# Interface edits in a minibinder against UPF0246 protein ING2E5A_0429

The starting design is a 64-residue helical minibinder that rests its second and fourth helices against the C-terminal region of the target, UPF0246 protein ING2E5A_0429 from Bacteroidia. All structures and binding changes described here are computed predictions, not measurements.

Target sequence: MQIILSPAKRMNFDLQEGDSIETTVPLFQAKSIEVLDACRTLSEADVAEKMKVHRNIARQVYGYFQSFNSRTVPQRAAALAYDGIAYKGLNAHDFNDDEVAFAQRHLNIISGLYGVLRPFDRIKPYRLEFSRKIQPDGYKDLYDFWKEDVNRYLSKKLAGEERVVINVASKEYSGMLYRKLLPENTRIVEVVFLQQENGELRQVVVHSKKARGLMARFIIKNRLKLVEEVKAFDYENYFFYPQLSTEDKWVFIR

Starting design: DDDDSDDNTPDGKLYLKYPFKIVLGPDALTPSEKKEVREMAKRMEKSKNKKARRRAAIAKYFLK

On binder helix 2, F20 nestles among target F218, N222, L224, E229 and A232, with V23 and L24 covering adjacent surface. Binder helix 4 follows a largely loop-built stretch of the target: K51 hydrogen-bonds to N237, R55 forms a salt bridge with D234, R54 and I58 lean on F239, Y61 meets P242, and F62 lies against K231 and F240.

Throughout, residues numbered up to 64 are the binder's, and higher numbers are the target's. Each candidate is made from, and compared with, the parent sequence, meaning the best design so far.

## 1. R54→D

Binder R54, on helix 4, rests against target F239. The R54→D variant is predicted to bind the target worse and is set aside. D54 still touches F239, but the R55 salt bridge to D234 disappears. A negative charge may be unwelcome near this acidic target residue.

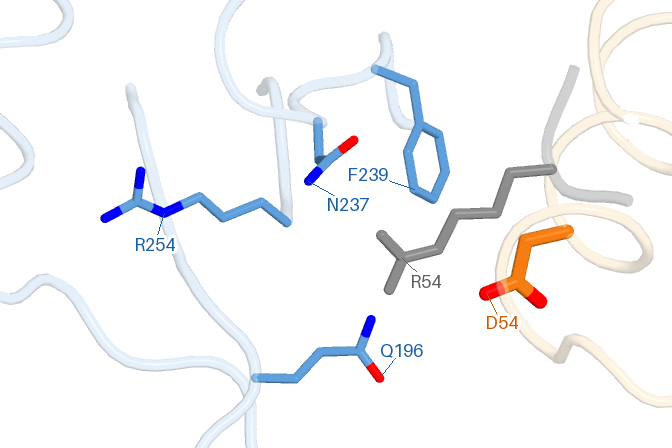
R54→D near target Q196, N237, F239 and R254, with the old side chain gray, the new one orange and target residues blue. These views use one predicted model apiece and draw its polar contacts as dashes; the text counts only contacts that most of the models share.

## 2. P19→Y

P19, on helix 2, only grazes target A232. Applied to this binder, P19→Y is predicted to be beneficial for binding, and it enters the parent sequence. Y19 settles against A232 and L24 gains contact with E228, although the R55 salt bridge is lost. Added packing, and perhaps the removal of a helix-straining proline, may outweigh that loss.

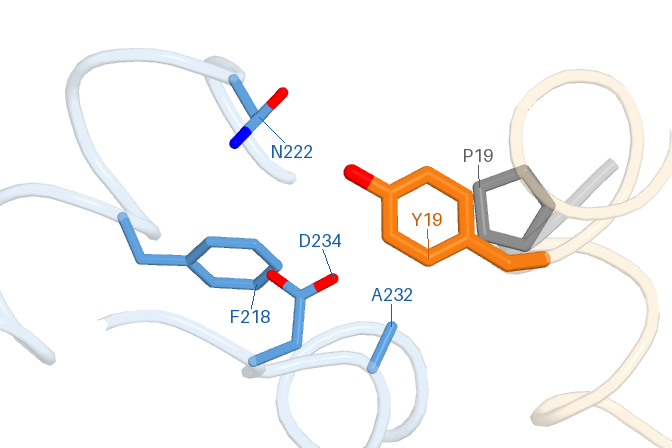
P19→Y beside target F218, N222, A232 and D234.

## 3. Y19→R, V23→L, A52→D

Y19 contacts target A232, V23 sits among E229, K231 and A232, and A52 on helix 4 has no steady partner. Should these edits be made, recognition of the target is expected to deteriorate sharply, so none is kept. R19 forms a salt bridge with D234, but L23 loses E229, and L24 loses E228 and E229. The ion pair apparently cannot offset the looser packing.

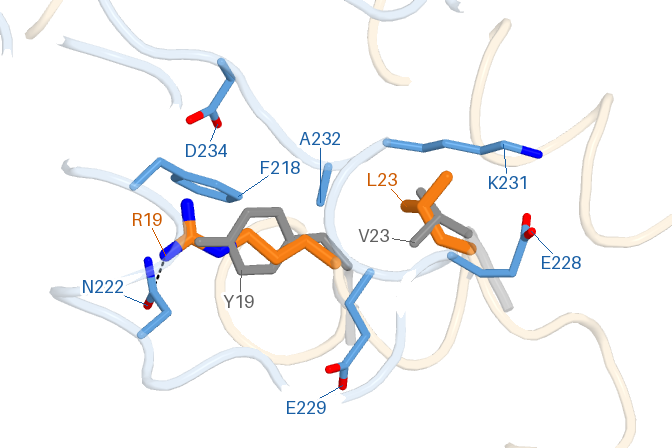
V23→L and Y19→R with target E228, E229, K231, A232 and D234.

## 4. R54→F

In the parent sequence, R54 lies on target F239 and hydrogen-bonds to the N237 backbone. The R54→F variant is predicted to bind far worse and is dropped. No reliable bound arrangement emerges. Phenylalanine cannot supply a side-chain hydrogen bond, which suggests that hydrophobic bulk alone does not suit this position.

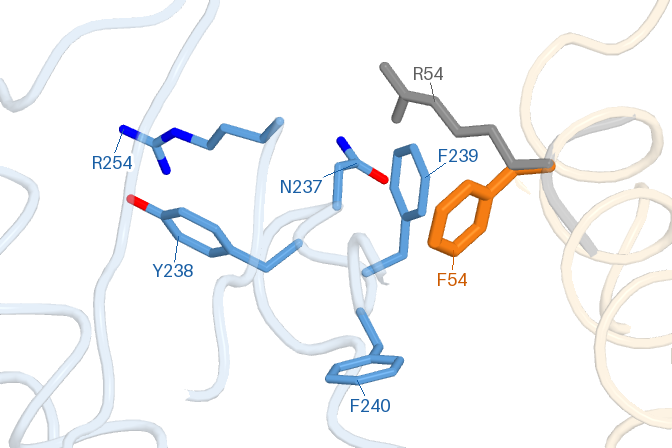
R54→F laid onto the parent's pose, near target N237, F239 and R254.

## 5. F20→L, R54→T, R55→Q

F20 fills the patch around target F218 and L224, R54 engages N237 and F239, and R55 brushes D234. Together, these edits are predicted to be strongly detrimental to binding, and the parent sequence stands. The candidate cannot be placed with confidence. Shortening side chains on both contact helices may weaken both at once.

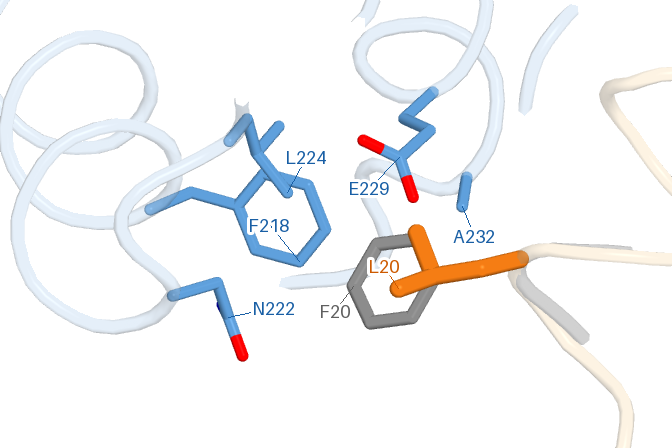
F20→L superimposed on the parent's pose, among target F218, N222, L224, E229 and A232.

## 6. I58→M

I58, on helix 4, leans on target F239. Should I58→M be made, recognition of the target is expected to improve, and the edit is carried forward. M58 lies against F240. Its longer, unbranched side chain probably reaches this aromatic ring more easily than isoleucine can.

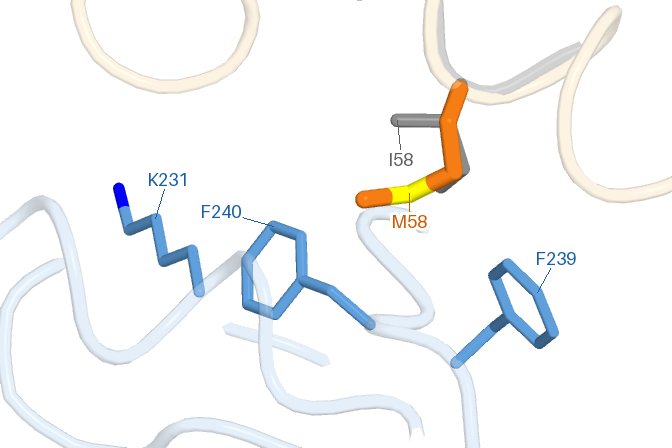
I58→M beside target K231, F239 and F240.

## 7. V23→I, E39→K, E45→S

V23 touches target E229, K231 and A232, while E39 and E45 on helix 3 make no lasting contact. This variant is predicted to bind far worse and is discarded. Its position on the target is uncertain. Isoleucine may crowd the valine site, though the charge changes on helix 3 could also contribute.

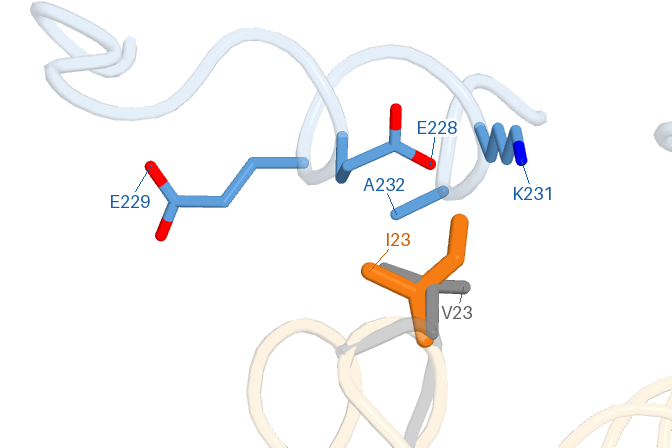
V23→I laid onto the parent's pose, with target E228, E229, K231 and A232.

## 8. V23→R, L24→D, F62→Y

V23 and F62 both meet target K231, F62 also meets F240, and L24 rests on L226 and E229. Applied to this binder, the combination is predicted to be highly detrimental and is not kept. No dependable complex results. Charges replace hydrophobic contacts on helix 2, and D24 may repel E229, but the effects cannot be separated.

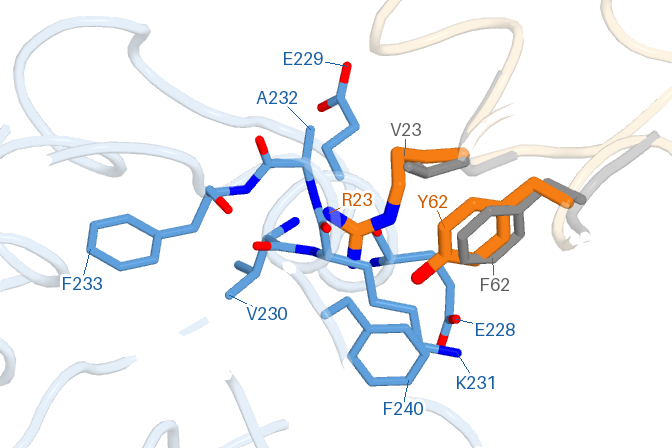
V23→R and F62→Y overlaid on the parent's pose, near target E229, K231, A232 and F240.

## 9. V23→H

Here V23 alone changes, in its niche among target E229, K231 and A232. Should V23→H be made, predicted recognition deteriorates severely, so valine stays. The binder finds no convincing placement. A polar ring is probably a poor fit for a space that accommodates a small aliphatic group.

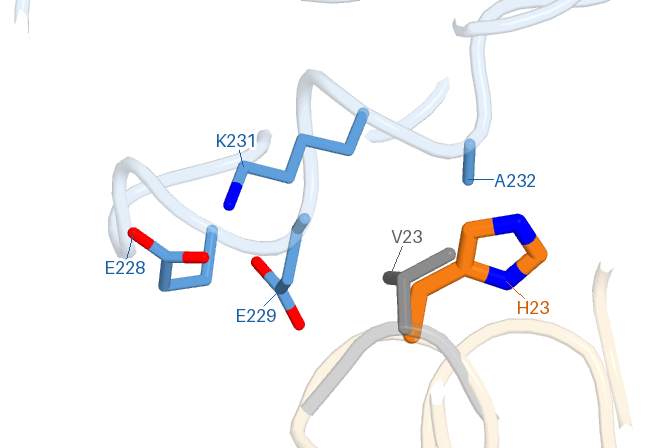
V23→H with target E228, E229, K231 and A232.

## 10. Y19→E

Y19 now lies against target F218 and A232. The Y19→E variant is predicted to bind much worse and is set aside. Its contacts cannot be assigned reliably. A carboxylate may be costly to bury against these nonpolar residues, particularly with target D234 nearby.

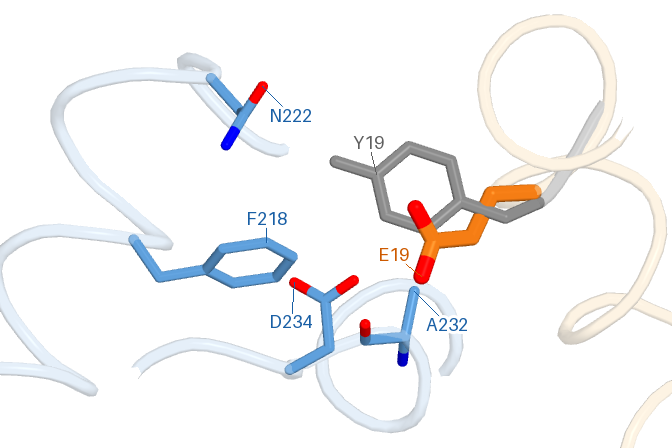
Y19→E placed on the parent's pose, beside target F218, N222, A232 and D234.

## 11. V23→Y, R54→S, Y61→F

V23 occupies its niche by target A232, R54 reaches N237, F239 and R254, and Y61 covers P242. These edits are predicted to be very detrimental to binding, and the parent sequence is unchanged. The binding mode is unresolved. Crowding by Y23 and the short reach of S54 are both plausible causes.

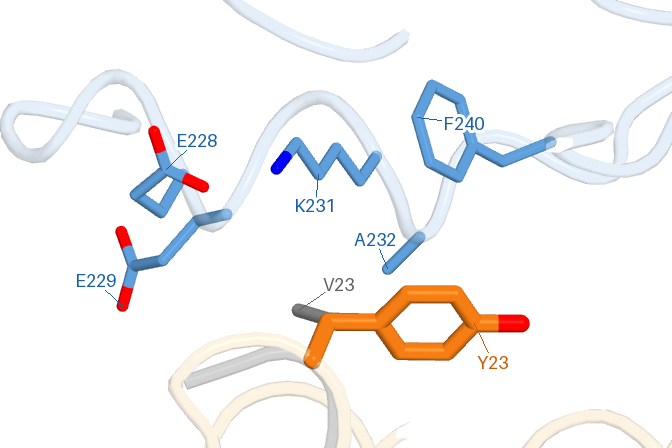
V23→Y near target E228, E229, K231, A232 and F240.

## 12. L16→E, Y19→Q, R54→Q

L16 on helix 2 skims target D234, Y19 contacts F218 and A232, and R54 engages N237, F239 and R254. Should these edits be made, recognition is expected to improve, and all three join the parent sequence. E16 has no steady partner, Q19 hydrogen-bonds to the A232 backbone, and Q54 keeps the F239 contact. K51 also regains its packing and hydrogen bond with N237. These polar contacts may explain the gain, though no single edit can be credited.

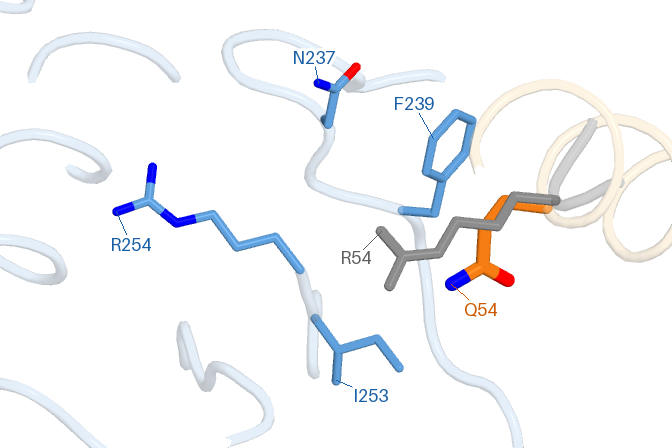
R54→Q with target N237, F239, I253 and R254.

## 13. D4→S, Y15→F, L24→R

D4 on helix 1 hydrogen-bonds to target N237, Y15 on helix 2 grazes D234 and F239, and L24 rests on L226 and E229. This variant is predicted to bind worse and is dropped. R24 keeps the packing and adds a salt bridge to E229, but S4 and F15 make no steady contact, and Q19 and K51 lose their hydrogen bonds. Those losses probably outweigh the new ion pair.

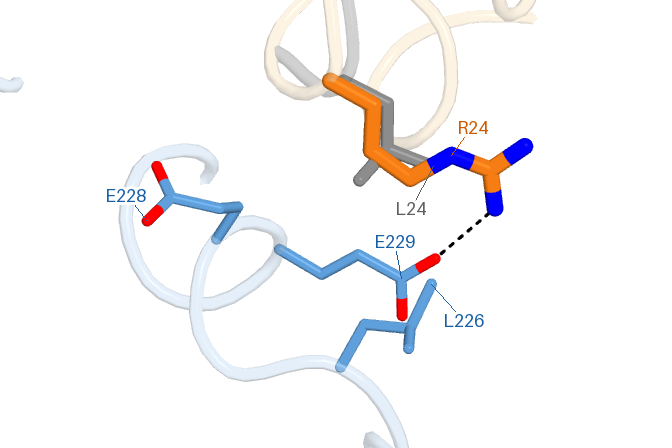
L24→R beside target L226, E228 and E229.

## 14. Y15→F, Q19→M, K50→T

Y15 lightly touches target D234 and F239, Q19 bonds to the A232 backbone, and K50 on helix 4 brushes R254. Applied together, the edits are predicted to be strongly detrimental, and none is retained. M19 lies against F218 and A232 and the R55 salt bridge returns, while F15 and T50 lack stable partners. K51 lets go of N237 and M58 of F240, suggesting a less favorable seating of helix 4.

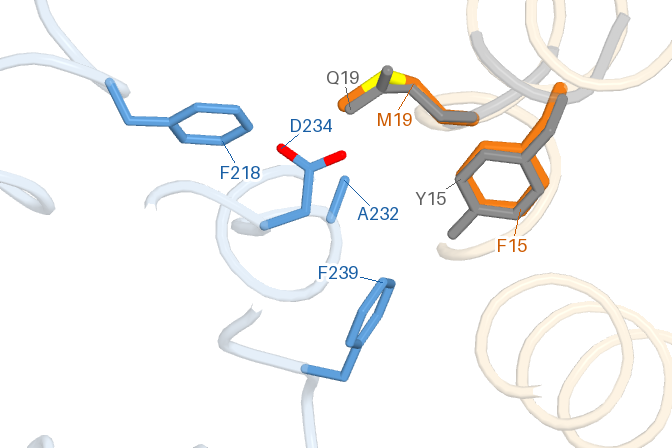
Q19→M and Y15→F with target F218, A232, D234 and F239.

## 15. F62→M

F62, near the end of helix 4, lies against target K231 and F240. Should F62→M be made, recognition is expected to deteriorate greatly, so phenylalanine stays. M62 makes no steady contact, and the Q19 and K51 hydrogen bonds vanish too. The ring seems to be an anchor that positions the wider interface.

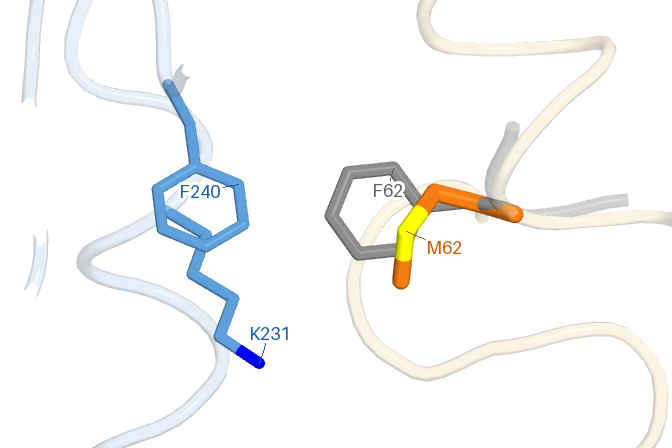
F62→M next to target K231 and F240.

## 16. D4→P

D4 offers a hydrogen bond to target N237. The D4→P variant is predicted to bind about as well, and the parent sequence keeps D4. P4 has no lasting contact, so that bond appears dispensable, perhaps because K51 still holds N237.

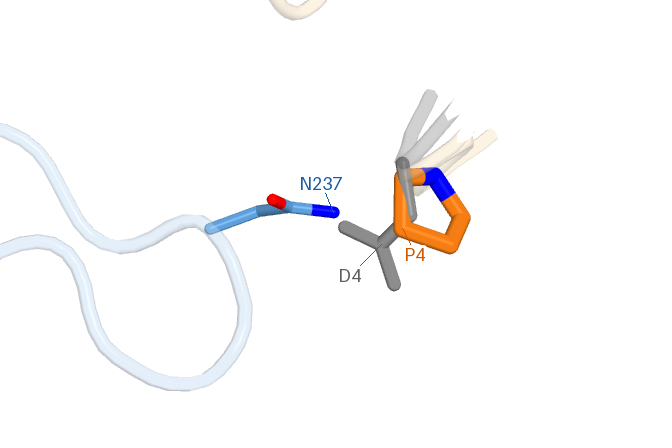
D4→P near target N237.

## 17. L24→P

L24 covers target L226 and E229. Applied to this binder, L24→P is predicted to be severely detrimental and is not adopted. P24 touches E228 instead, Q19 gains packing on A232 and a hydrogen bond to D234, and K51 loses its packing on N237. Proline likely lacks the reach for L226 and may distort helix 2.

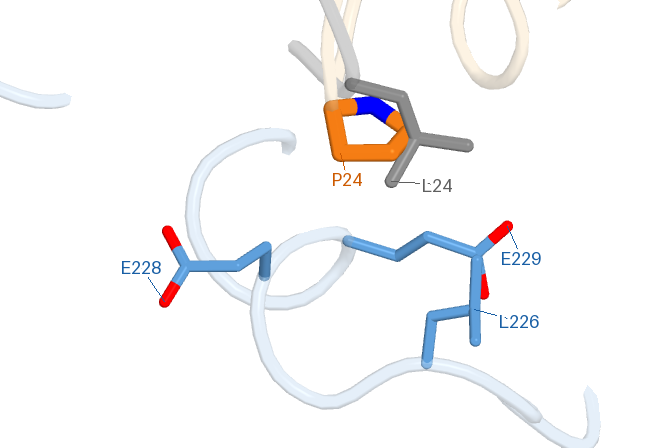
L24→P with target L226, E228 and E229.

## 18. F20→M, L24→F, F62→D

F20 sits in the patch around target F218, L24 on L226 and E229, and F62 on K231 and F240. Should these edits be made, predicted recognition falls steeply, and the candidate is discarded. No trustworthy complex is obtained. Removing an aromatic anchor from each contact helix is a likely cause.

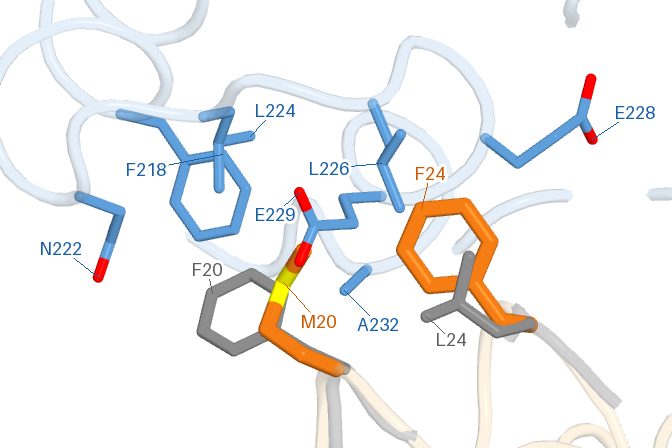
F20→M and L24→F laid onto the parent's pose, among target F218, N222, L224, L226 and E229.

## The final design and what the target wants

The best design is candidate 12, which carries L16→E, P19→Q, R54→Q and I58→M relative to the start. It is predicted to bind far better than the starting design, with a confidently modelled interface.

Final design: DDDDSDDNTPDGKLYEKYQFKIVLGPDALTPSEKKEVREMAKRMEKSKNKKARQRAAMAKYFLK

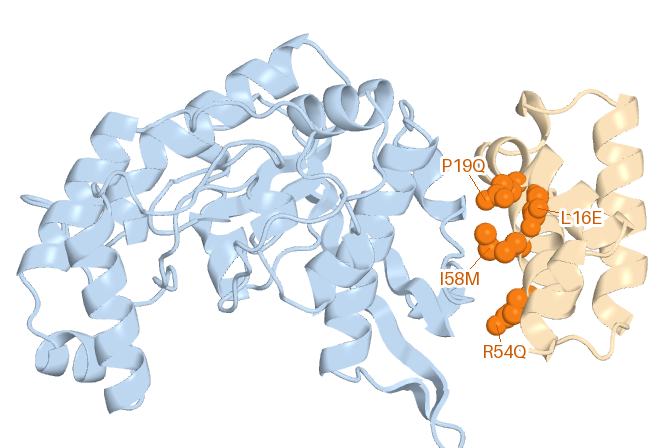
The whole final complex, with the target pale blue, the binder pale orange and side chains that differ from the start as orange spheres.

The predictions favor close hydrophobic packing from two helices. On binder helix 2, that means a compact valine at 23 against target E229, K231 and A232, leucine at 24 over L226, and phenylalanine at 20 beside F218 and L224, although F20 is only ever edited alongside other positions. On helix 4, they favor a flexible methionine at 58 across target F239 and F240 and a phenylalanine ring at 62 against K231 and F240, with Y61 remaining on P242.

Around this core, the best-predicted combination is polar: Q19 bonds to the target A232 backbone, K51 bonds to N237, and Q54 rests on F239. Tyrosine also serves better than proline at 19.

The predictions disfavor acidic residues at 19 or 54, phenylalanine at 54, proline at 24 and loss of the ring at 62, and every candidate with a larger residue at 23 fares far worse. Added salt bridges to target D234 or E229 do not rescue candidates that give up packing or hydrogen bonds elsewhere.